Student: The target is the small ribosomal subunit protein bS16c, with this sequence: MIKLRLKKYGRKGQPCYRIVAMDSRTKRDGRSLEELGFYNPMTDETHLKIKPIITWLKQGAQPSETVTNIFTKAKIFDQL

The starting minibinder is: HDDDEEVFSKIVLIIIILMLRLGLSKKQAKKFRKRAEKLSKKKRKKIVKFAKKKMKKYIKQGRVFALIIEILAIMEEDD

Predicted complex (target, then binder):
Amino acid sequence: MIKLRLKKYGRKGQPCYRIVAMDSRTKRDGRSLEELGFYNPMTDETHLKIKPIITWLKQGAQPSETVTNIFTKAKIFDQL
Amino acid sequence: HDDDEEVFSKIVLIIIILMLRLGLSKKQAKKFRKRAEKLSKKKRKKIVKFAKKKMKKYIKQGRVFALIIEILAIMEEDD
Repeated sequence: MIKLRLKKYGRKGQPCYRIVAMDSRTKRDGRSLEELGFYNPMTDETHLKIKPIITWLKQGAQPSETVTNIFTKAKIFDQL
Repeated sequence: HDDDEEVFSKIVLIIIILMLRLGLSKKQAKKFRKRAEKLSKKKRKKIVKFAKKKMKKYIKQGRVFALIIEILAIMEEDD
């Protein structure tokens, strides 16, 4: 099963998140299949690679609840 | 101990209210509440520690969505 989830990057106290596609059997520090964007909570910046995201979703990839909230705010599900 | 549990319950309520005010769905707020009810003691303490340190700052700066995302990310961490 493929999941869309956040991976945490950045220094202690200054988190930044990558949005990635991963196999659900892979541990969190394992290899991701594709980087789909980022979210920076320090700046509230969101960058999403819309076309790959839609492709993964149509193939049945499951976004985590955190990613679901980011996609809902960005109206990603409206483009399916 | 018991103080952390009471503080955690207040944080959960605040986050639910903020999710609804930001226009995130009632379904997402309900899922958040259900996950929070089943959360491990270690993650509850981590959320309490984060909130005591940063929640007022995020709200004062208007970064409500960032606050919600960081708390959800803690809940989704692998142990």

Tutor: All the structures and effects we discuss are computed predictions rather than measurements, and real binding may differ.

Student: Trial 1 makes R63→K + V64→P + E70→A + D78→P in the binder. What do the original residues touch, and what happens?

Tutor: Loop residue R63 hydrogen-bonds to the target's P41 backbone and rests against M42. In helix 4, V64 has no steady partner and E70 touches target P41. Near the tail, D78 forms a salt bridge with target R5 and touches R28. The combination is expected to reduce affinity. No reliable bound arrangement emerges; lost polar contacts may contribute, but no single substitution can be blamed.

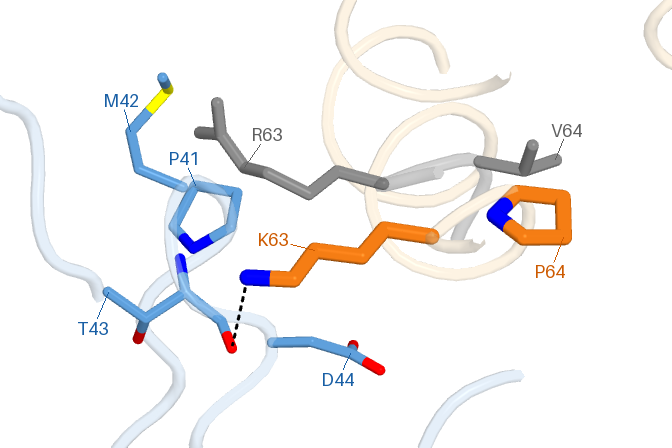
R63→K and V64→P near target P41 and M42, with old side chains gray, new ones orange and target residues blue. Only one of the repeated predictions is pictured each time, with dashes for its possible hydrogen bonds; the text goes by what most predictions agree on, which may be fewer bonds.

Student: What about trial 2, L24→F + F65→H + E70→V + L72→H?

Tutor: Loop residue L24 touches target T72. On helix 4, F65 nestles among target Y39, N69, I70 and K73, E70 meets P41, and L72 lies against T66 and N69. The result is a large predicted loss. The binder's placement becomes uncertain, perhaps because polar histidines replace hydrophobic packing residues.

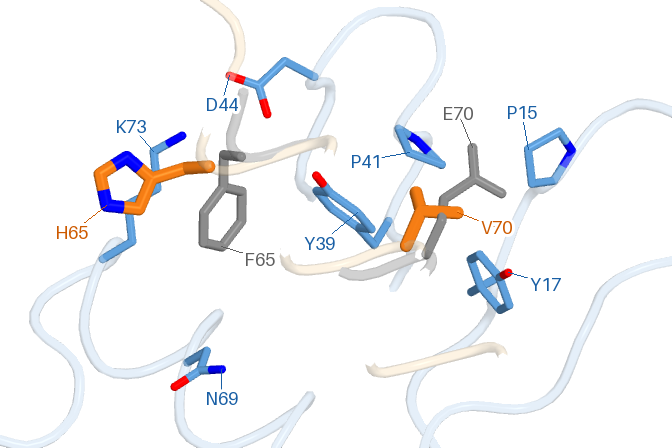
F65→H and E70→V near target Y39, P41, N69 and K73.

Student: Trial 3 is K31→Y alone.

Tutor: K31, in helix 2, only grazes target E65. Tyrosine is predicted to impair binding. Its contacts cannot be assigned, though removing a positive charge near that glutamate could matter.

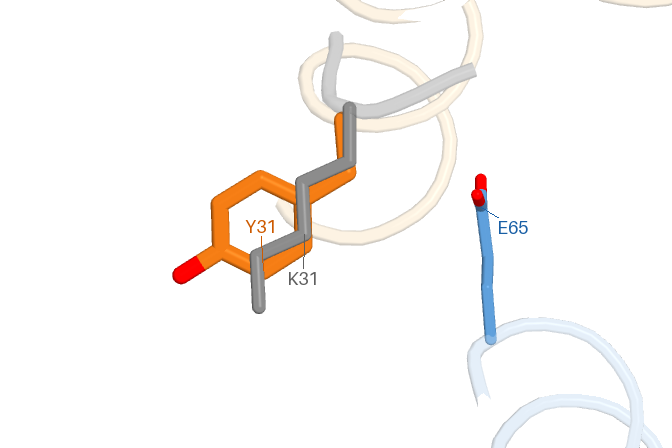
K31→Y beside target E65.

Student: How does trial 4 fare, with S25→T + Q28→N + E70→Q + D78→P?

Tutor: Loop residue S25 has no steady contact. Q28, in helix 2, lies against target T68 and T72 and hydrogen-bonds to N69 and T72. E70 touches target P41, and D78 engages R5 and R28. This set is expected to enhance affinity and replaces the start as the working design.

T25 brushes target T72, while the shorter N28 keeps both hydrogen bonds and leans on N69. Q70 still meets target P41, and P78 touches R28 without the salt bridge. Elsewhere, binder L24 gains contact with target K73, binder R63 bonds to the M42 backbone, and binder K54 loses its bond to the G13 backbone. A better fit along the target helix may explain the gain, but the credit belongs to the set.

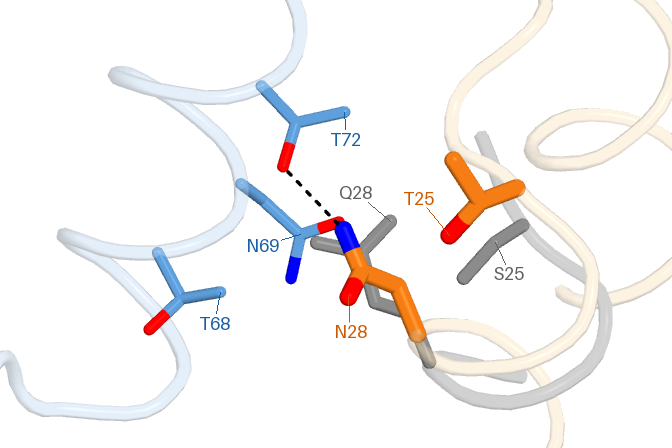
Q28→N and S25→T beside target T68, N69 and T72.

Student: Trial 5 tries L72→F.

Tutor: L72 now sits against target E65, T66 and N69. Phenylalanine is predicted to destabilize the complex greatly. No dependable docking remains, suggesting that a rigid ring fits poorly against this stretch of helix.

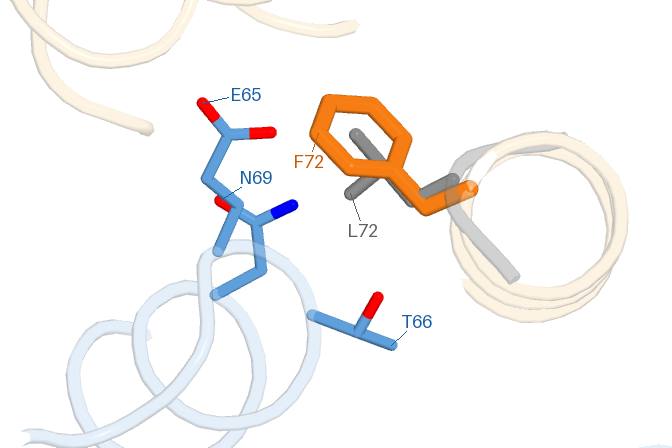
L72→F beside target E65, T66 and N69.

Student: And K31→G + F65→W + A73→L + E76→H in trial 6?

Tutor: K31 skims target E65, F65 occupies the patch around Y39, and A73 touches Y17. E76, late in helix 4, hydrogen-bonds to target S64 and T66 and to the backbone of E65 and T66, despite E65's nearby negative charge. A large loss is predicted. The new contacts are unresolved; crowding and disrupted hydrogen bonds are both plausible causes.

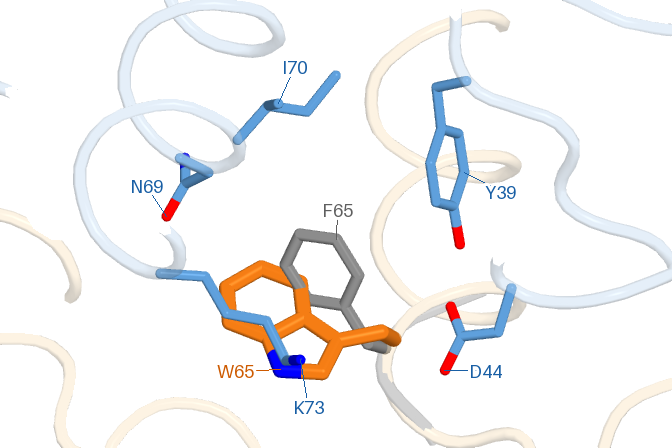
F65→W laid onto the earlier design's pose, near target Y39, N69, I70 and K73.

Student: Trial 7 combines L24→F + R63→M + F65→M + E76→K.

Tutor: L24 touches target T72 and K73, R63 holds M42, F65 meets the Y39 patch, and E76 bonds to S64 through T66. These substitutions are expected to reduce affinity sharply. The binder cannot be placed reliably. Lysine cannot accept hydrogen bonds as glutamate does, which may be one cause among several.

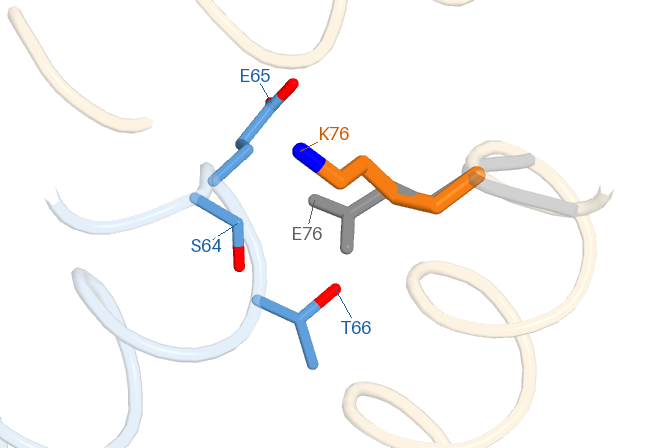
E76→K laid onto the earlier design's pose, near target S64, E65 and T66.

Student: What does T25→I do in trial 8?

Tutor: T25 makes only glancing contact with target T72. Isoleucine brings a predicted loss, even though it settles against T72. The contacts don't explain this, and added packing evidently guarantees nothing.

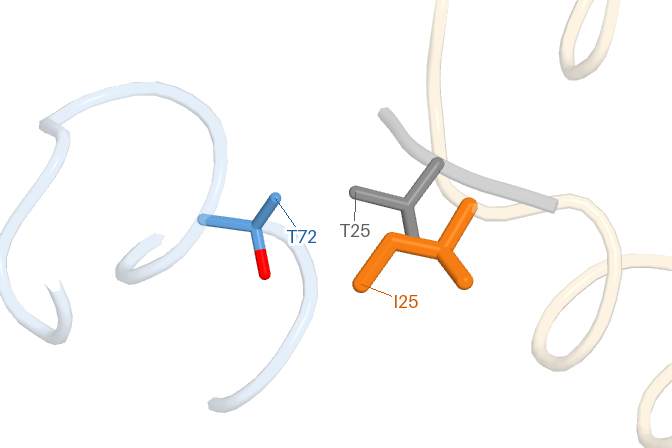
T25→I beside target T72.

Student: Trial 9 is E76→Q.

Tutor: E76 bonds to target S64, E65 and T66, where a helix begins. Glutamine is predicted to impair binding severely, leaving no trustworthy arrangement. Since its size is similar, the carboxylate probably matters: negative charge suits the exposed backbone NH groups at a helix's start and can also engage nearby hydroxyls.

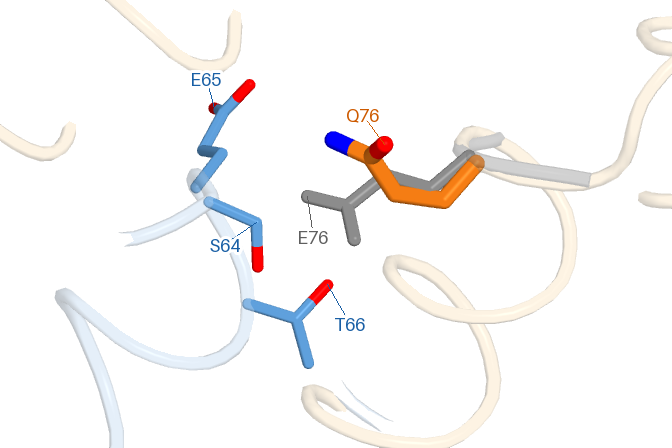
E76→Q laid onto the earlier design's pose, near target S64, E65 and T66.

Student: Trial 10 restores a starting residue with N28→Q. What follows?

Tutor: N28 hydrogen-bonds to target N69 and T72. The reversal gives a large predicted loss, with the binding geometry undetermined. Glutamine makes those same bonds in the starting design, so its extra length may be a problem only alongside the other substitutions from trial 4.

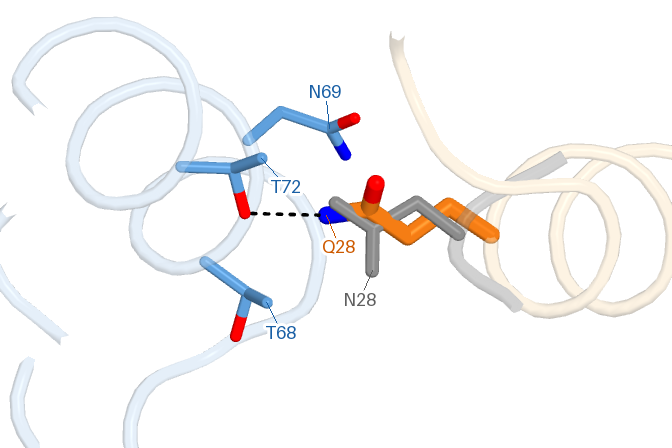
N28→Q beside target T68, N69 and T72.

Student: How about L72→M in trial 11?

Tutor: L72 rests on target E65, T66 and N69. Methionine is expected to reduce affinity. It keeps those partners, but neighboring contacts shift. Binder L24 trades target K73 for N69, and binder K31 settles against E65. Hydrogen bonds disappear between binder N28 and target T72, and between the binder's F32 backbone and target E65. Leucine's shape may help keep these neighbors aligned.

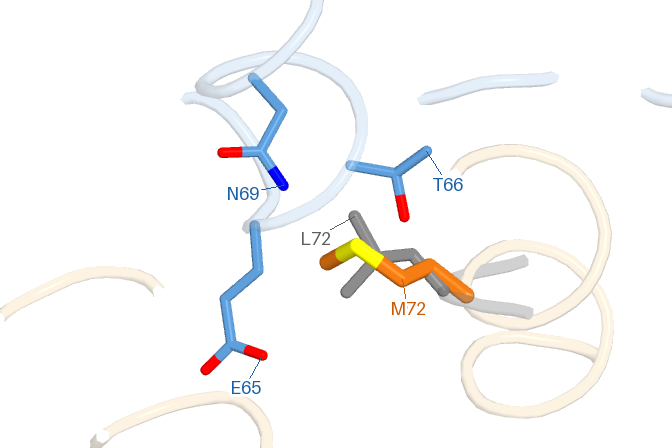
L72→M beside target E65, T66 and N69.

Student: Trial 12 brings M19→W + I69→L + Q70→T + A73→I.

Tutor: M19, in helix 1, grazes target N69. On helix 4, I69 contacts target Y39, T66 and I70, Q70 meets P41, and A73 meets Y17. The set is predicted to destabilize the complex strongly. Without a credible bound structure, added bulk at binder positions 19 and 73 is only one possible reason.

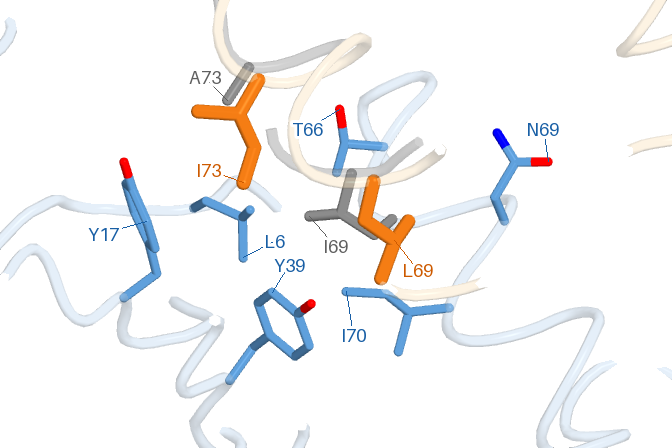
I69→L and A73→I near target Y17, Y39, T66 and I70.

Student: What happens with L24→S + F32→K + F65→W + L72→T in trial 13?

Tutor: L24, F65 and L72 line the target helix between E65 and K73, and the backbone of F32, in helix 2, bonds to target E65. The predicted loss is large. New contacts are uncertain, but exchanging leucines for small polar residues probably removes useful packing.

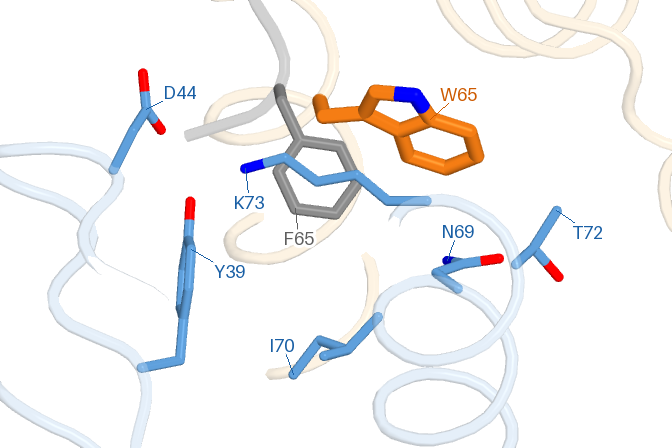
F65→W near target Y39, N69, I70 and K73.

Student: Trial 14 is N28→Q + Y58→L + V64→P + Q70→E.

Tutor: N28 bonds to target N69 and T72, Y58 in helix 3 brushes M42, V64 has no steady partner, and Q70 touches P41. Together the substitutions are predicted to impair binding greatly, and the docking is unclear. N28→Q could suffice, given trial 10, so we learn little about the others.

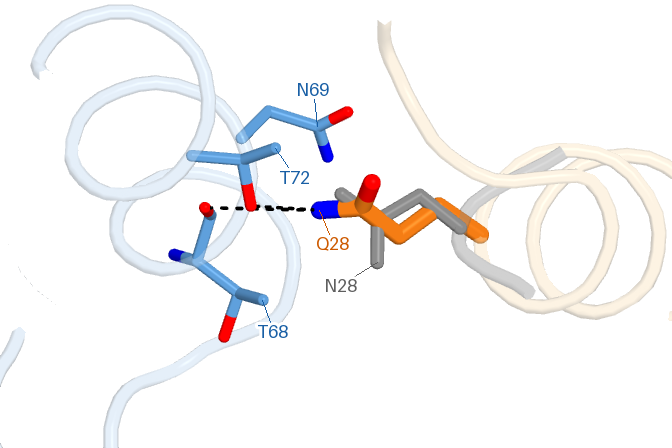
N28→Q near target T68, N69 and T72.

Student: And trial 15, N28→S + K31→Y + L72→H + P78→K?

Tutor: N28 and L72 both meet target N69, K31 skims E65, and P78 touches target R28. This combination is expected to reduce affinity substantially. No clear interface emerges. K31→Y is unfavorable alone in the starting design, and disturbed contacts around target N69 may add to that.

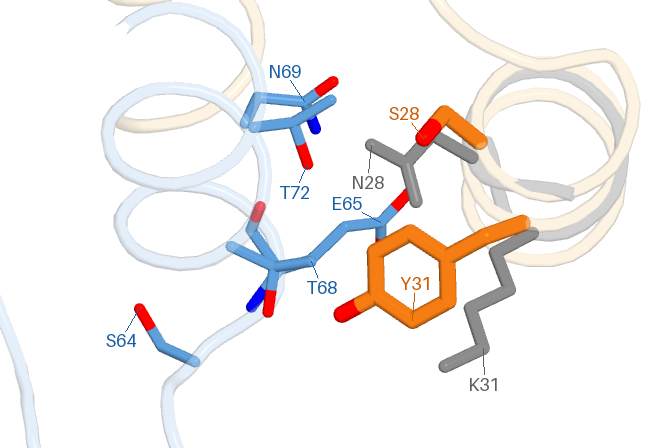
N28→S and K31→Y laid onto the earlier design's pose, near target E65, N69 and T72.

Student: Trial 16 makes F65→R.

Tutor: F65 lies among target Y39, N69, I70 and K73. Arginine produces a large predicted loss. Its position is uncertain, but it would replace a hydrophobic ring with a positive charge near target K73, probably a poor match.

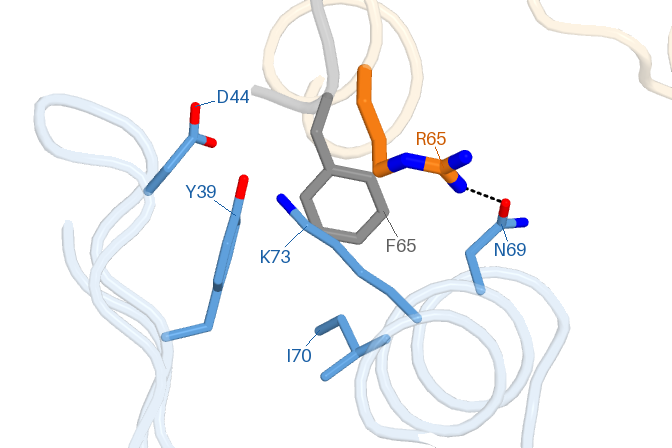
F65→R near target Y39, N69, I70 and K73.

Student: What about E5→K in trial 17?

Tutor: E5, in helix 1, has no steady contact with the target. Lysine is predicted to improve binding greatly and joins the working design. K5 has no steady target partner either, so direct contacts don't explain the gain. It might ease repulsion within the binder's acidic opening stretch, but that is speculation.

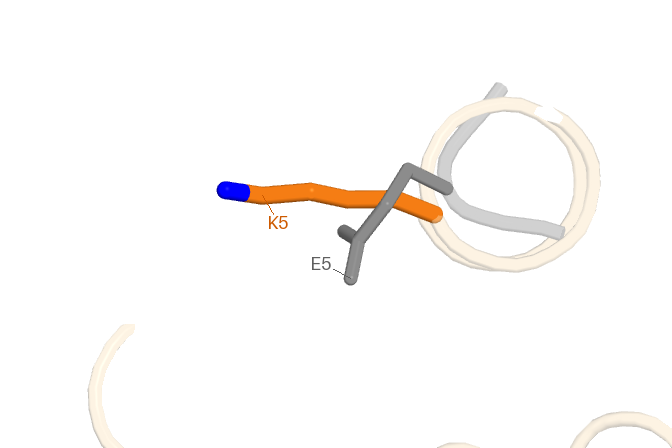
E5→K, with no target residue close enough to be drawn.

Student: Trial 18 tries L24→F + F32→W + Y58→F + A66→L.

Tutor: L24 touches target T72 and K73, F32's backbone bonds to E65, and Y58 grazes M42. A66, in helix 4, rests on target P41 and bonds through its backbone to Y39. The set is predicted to destabilize the complex severely. No placement is dependable; the larger side chains may overcrowd the interface.

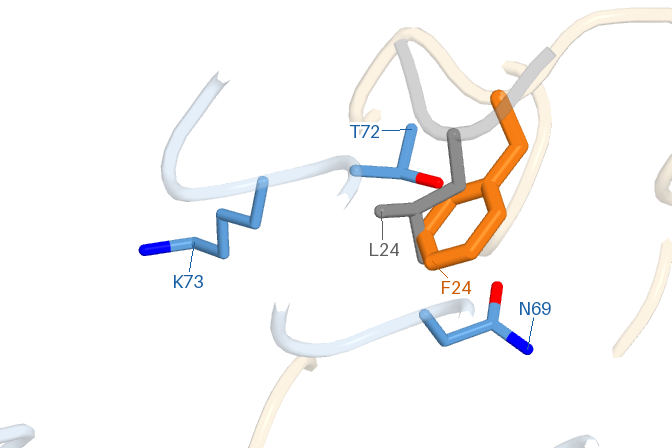
L24→F laid onto the earlier design's pose, near target N69, T72 and K73.

Student: How does E76→D fare in trial 19?

Tutor: E76 bonds to target S64 and T66 and the backbone of E65 and T66, and also lies against T66. Aspartate is expected to reduce affinity. It keeps the bonds to S64 and T66 but loses the E65 backbone bond and the T66 packing, and its charge sits close to E65's. Reach appears to matter as well as charge.

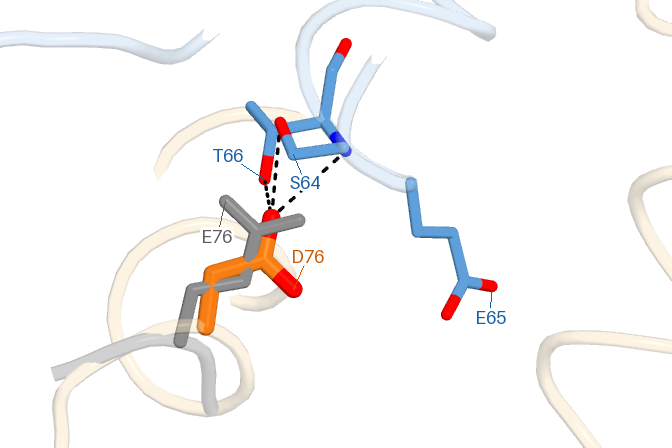
E76→D beside target S64, E65 and T66.

Student: Which design comes out best overall?

Tutor: The working design from trial 17, carrying E5→K + S25→T + Q28→N + E70→Q + D78→P, with a large predicted gain over the start. Its sequence is: HDDDKEVFSKIVLIIIILMLRLGLTKKNAKKFRKRAEKLSKKKRKKIVKFAKKKMKKYIKQGRVFALIIQILAIMEEPD

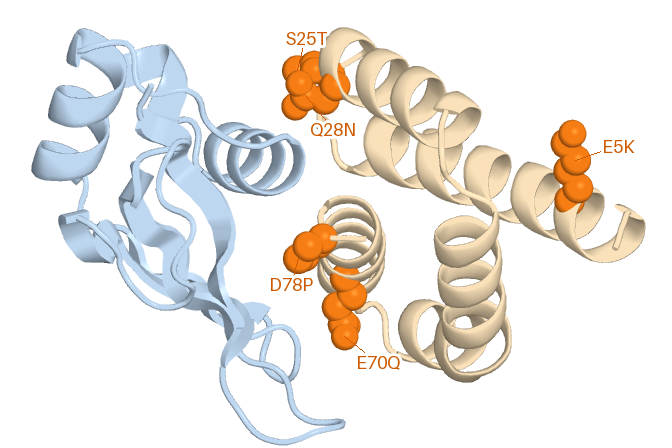
The final complex, with the target pale blue, the binder pale orange and side chains that differ from the start as orange spheres.

Student: So what does this target want from a binder?

Tutor: The predictions favor an interface built on binder helix 4. Glutamate at 76 offers the charge and reach to cap the target helix at S64 through T66. Phenylalanine at 65 suits the patch around target Y39 and I70, and leucine at 72 fits against target T66 and N69 better than methionine or phenylalanine. Binder A66, I69, Q70 and A73 complete this face, though their substitutions come only in groups.

Alongside it, the predictions favor asparagine at 28 for hydrogen bonds to target N69 and T72. The modelled interface also retains binder L24 against target T72 and K73, binder R35 in a salt bridge with target E65, and binder R63 bonded to the target's P41 and M42 backbone. Away from the interface, lysine is favored over glutamate at 5, for unclear reasons.

For predicted affinity, avoid neutralizing or shortening the binder's E76, putting arginine at 65, lengthening N28 in this design, or adding bulk at 25 or 72 on the assumption that more contact must help.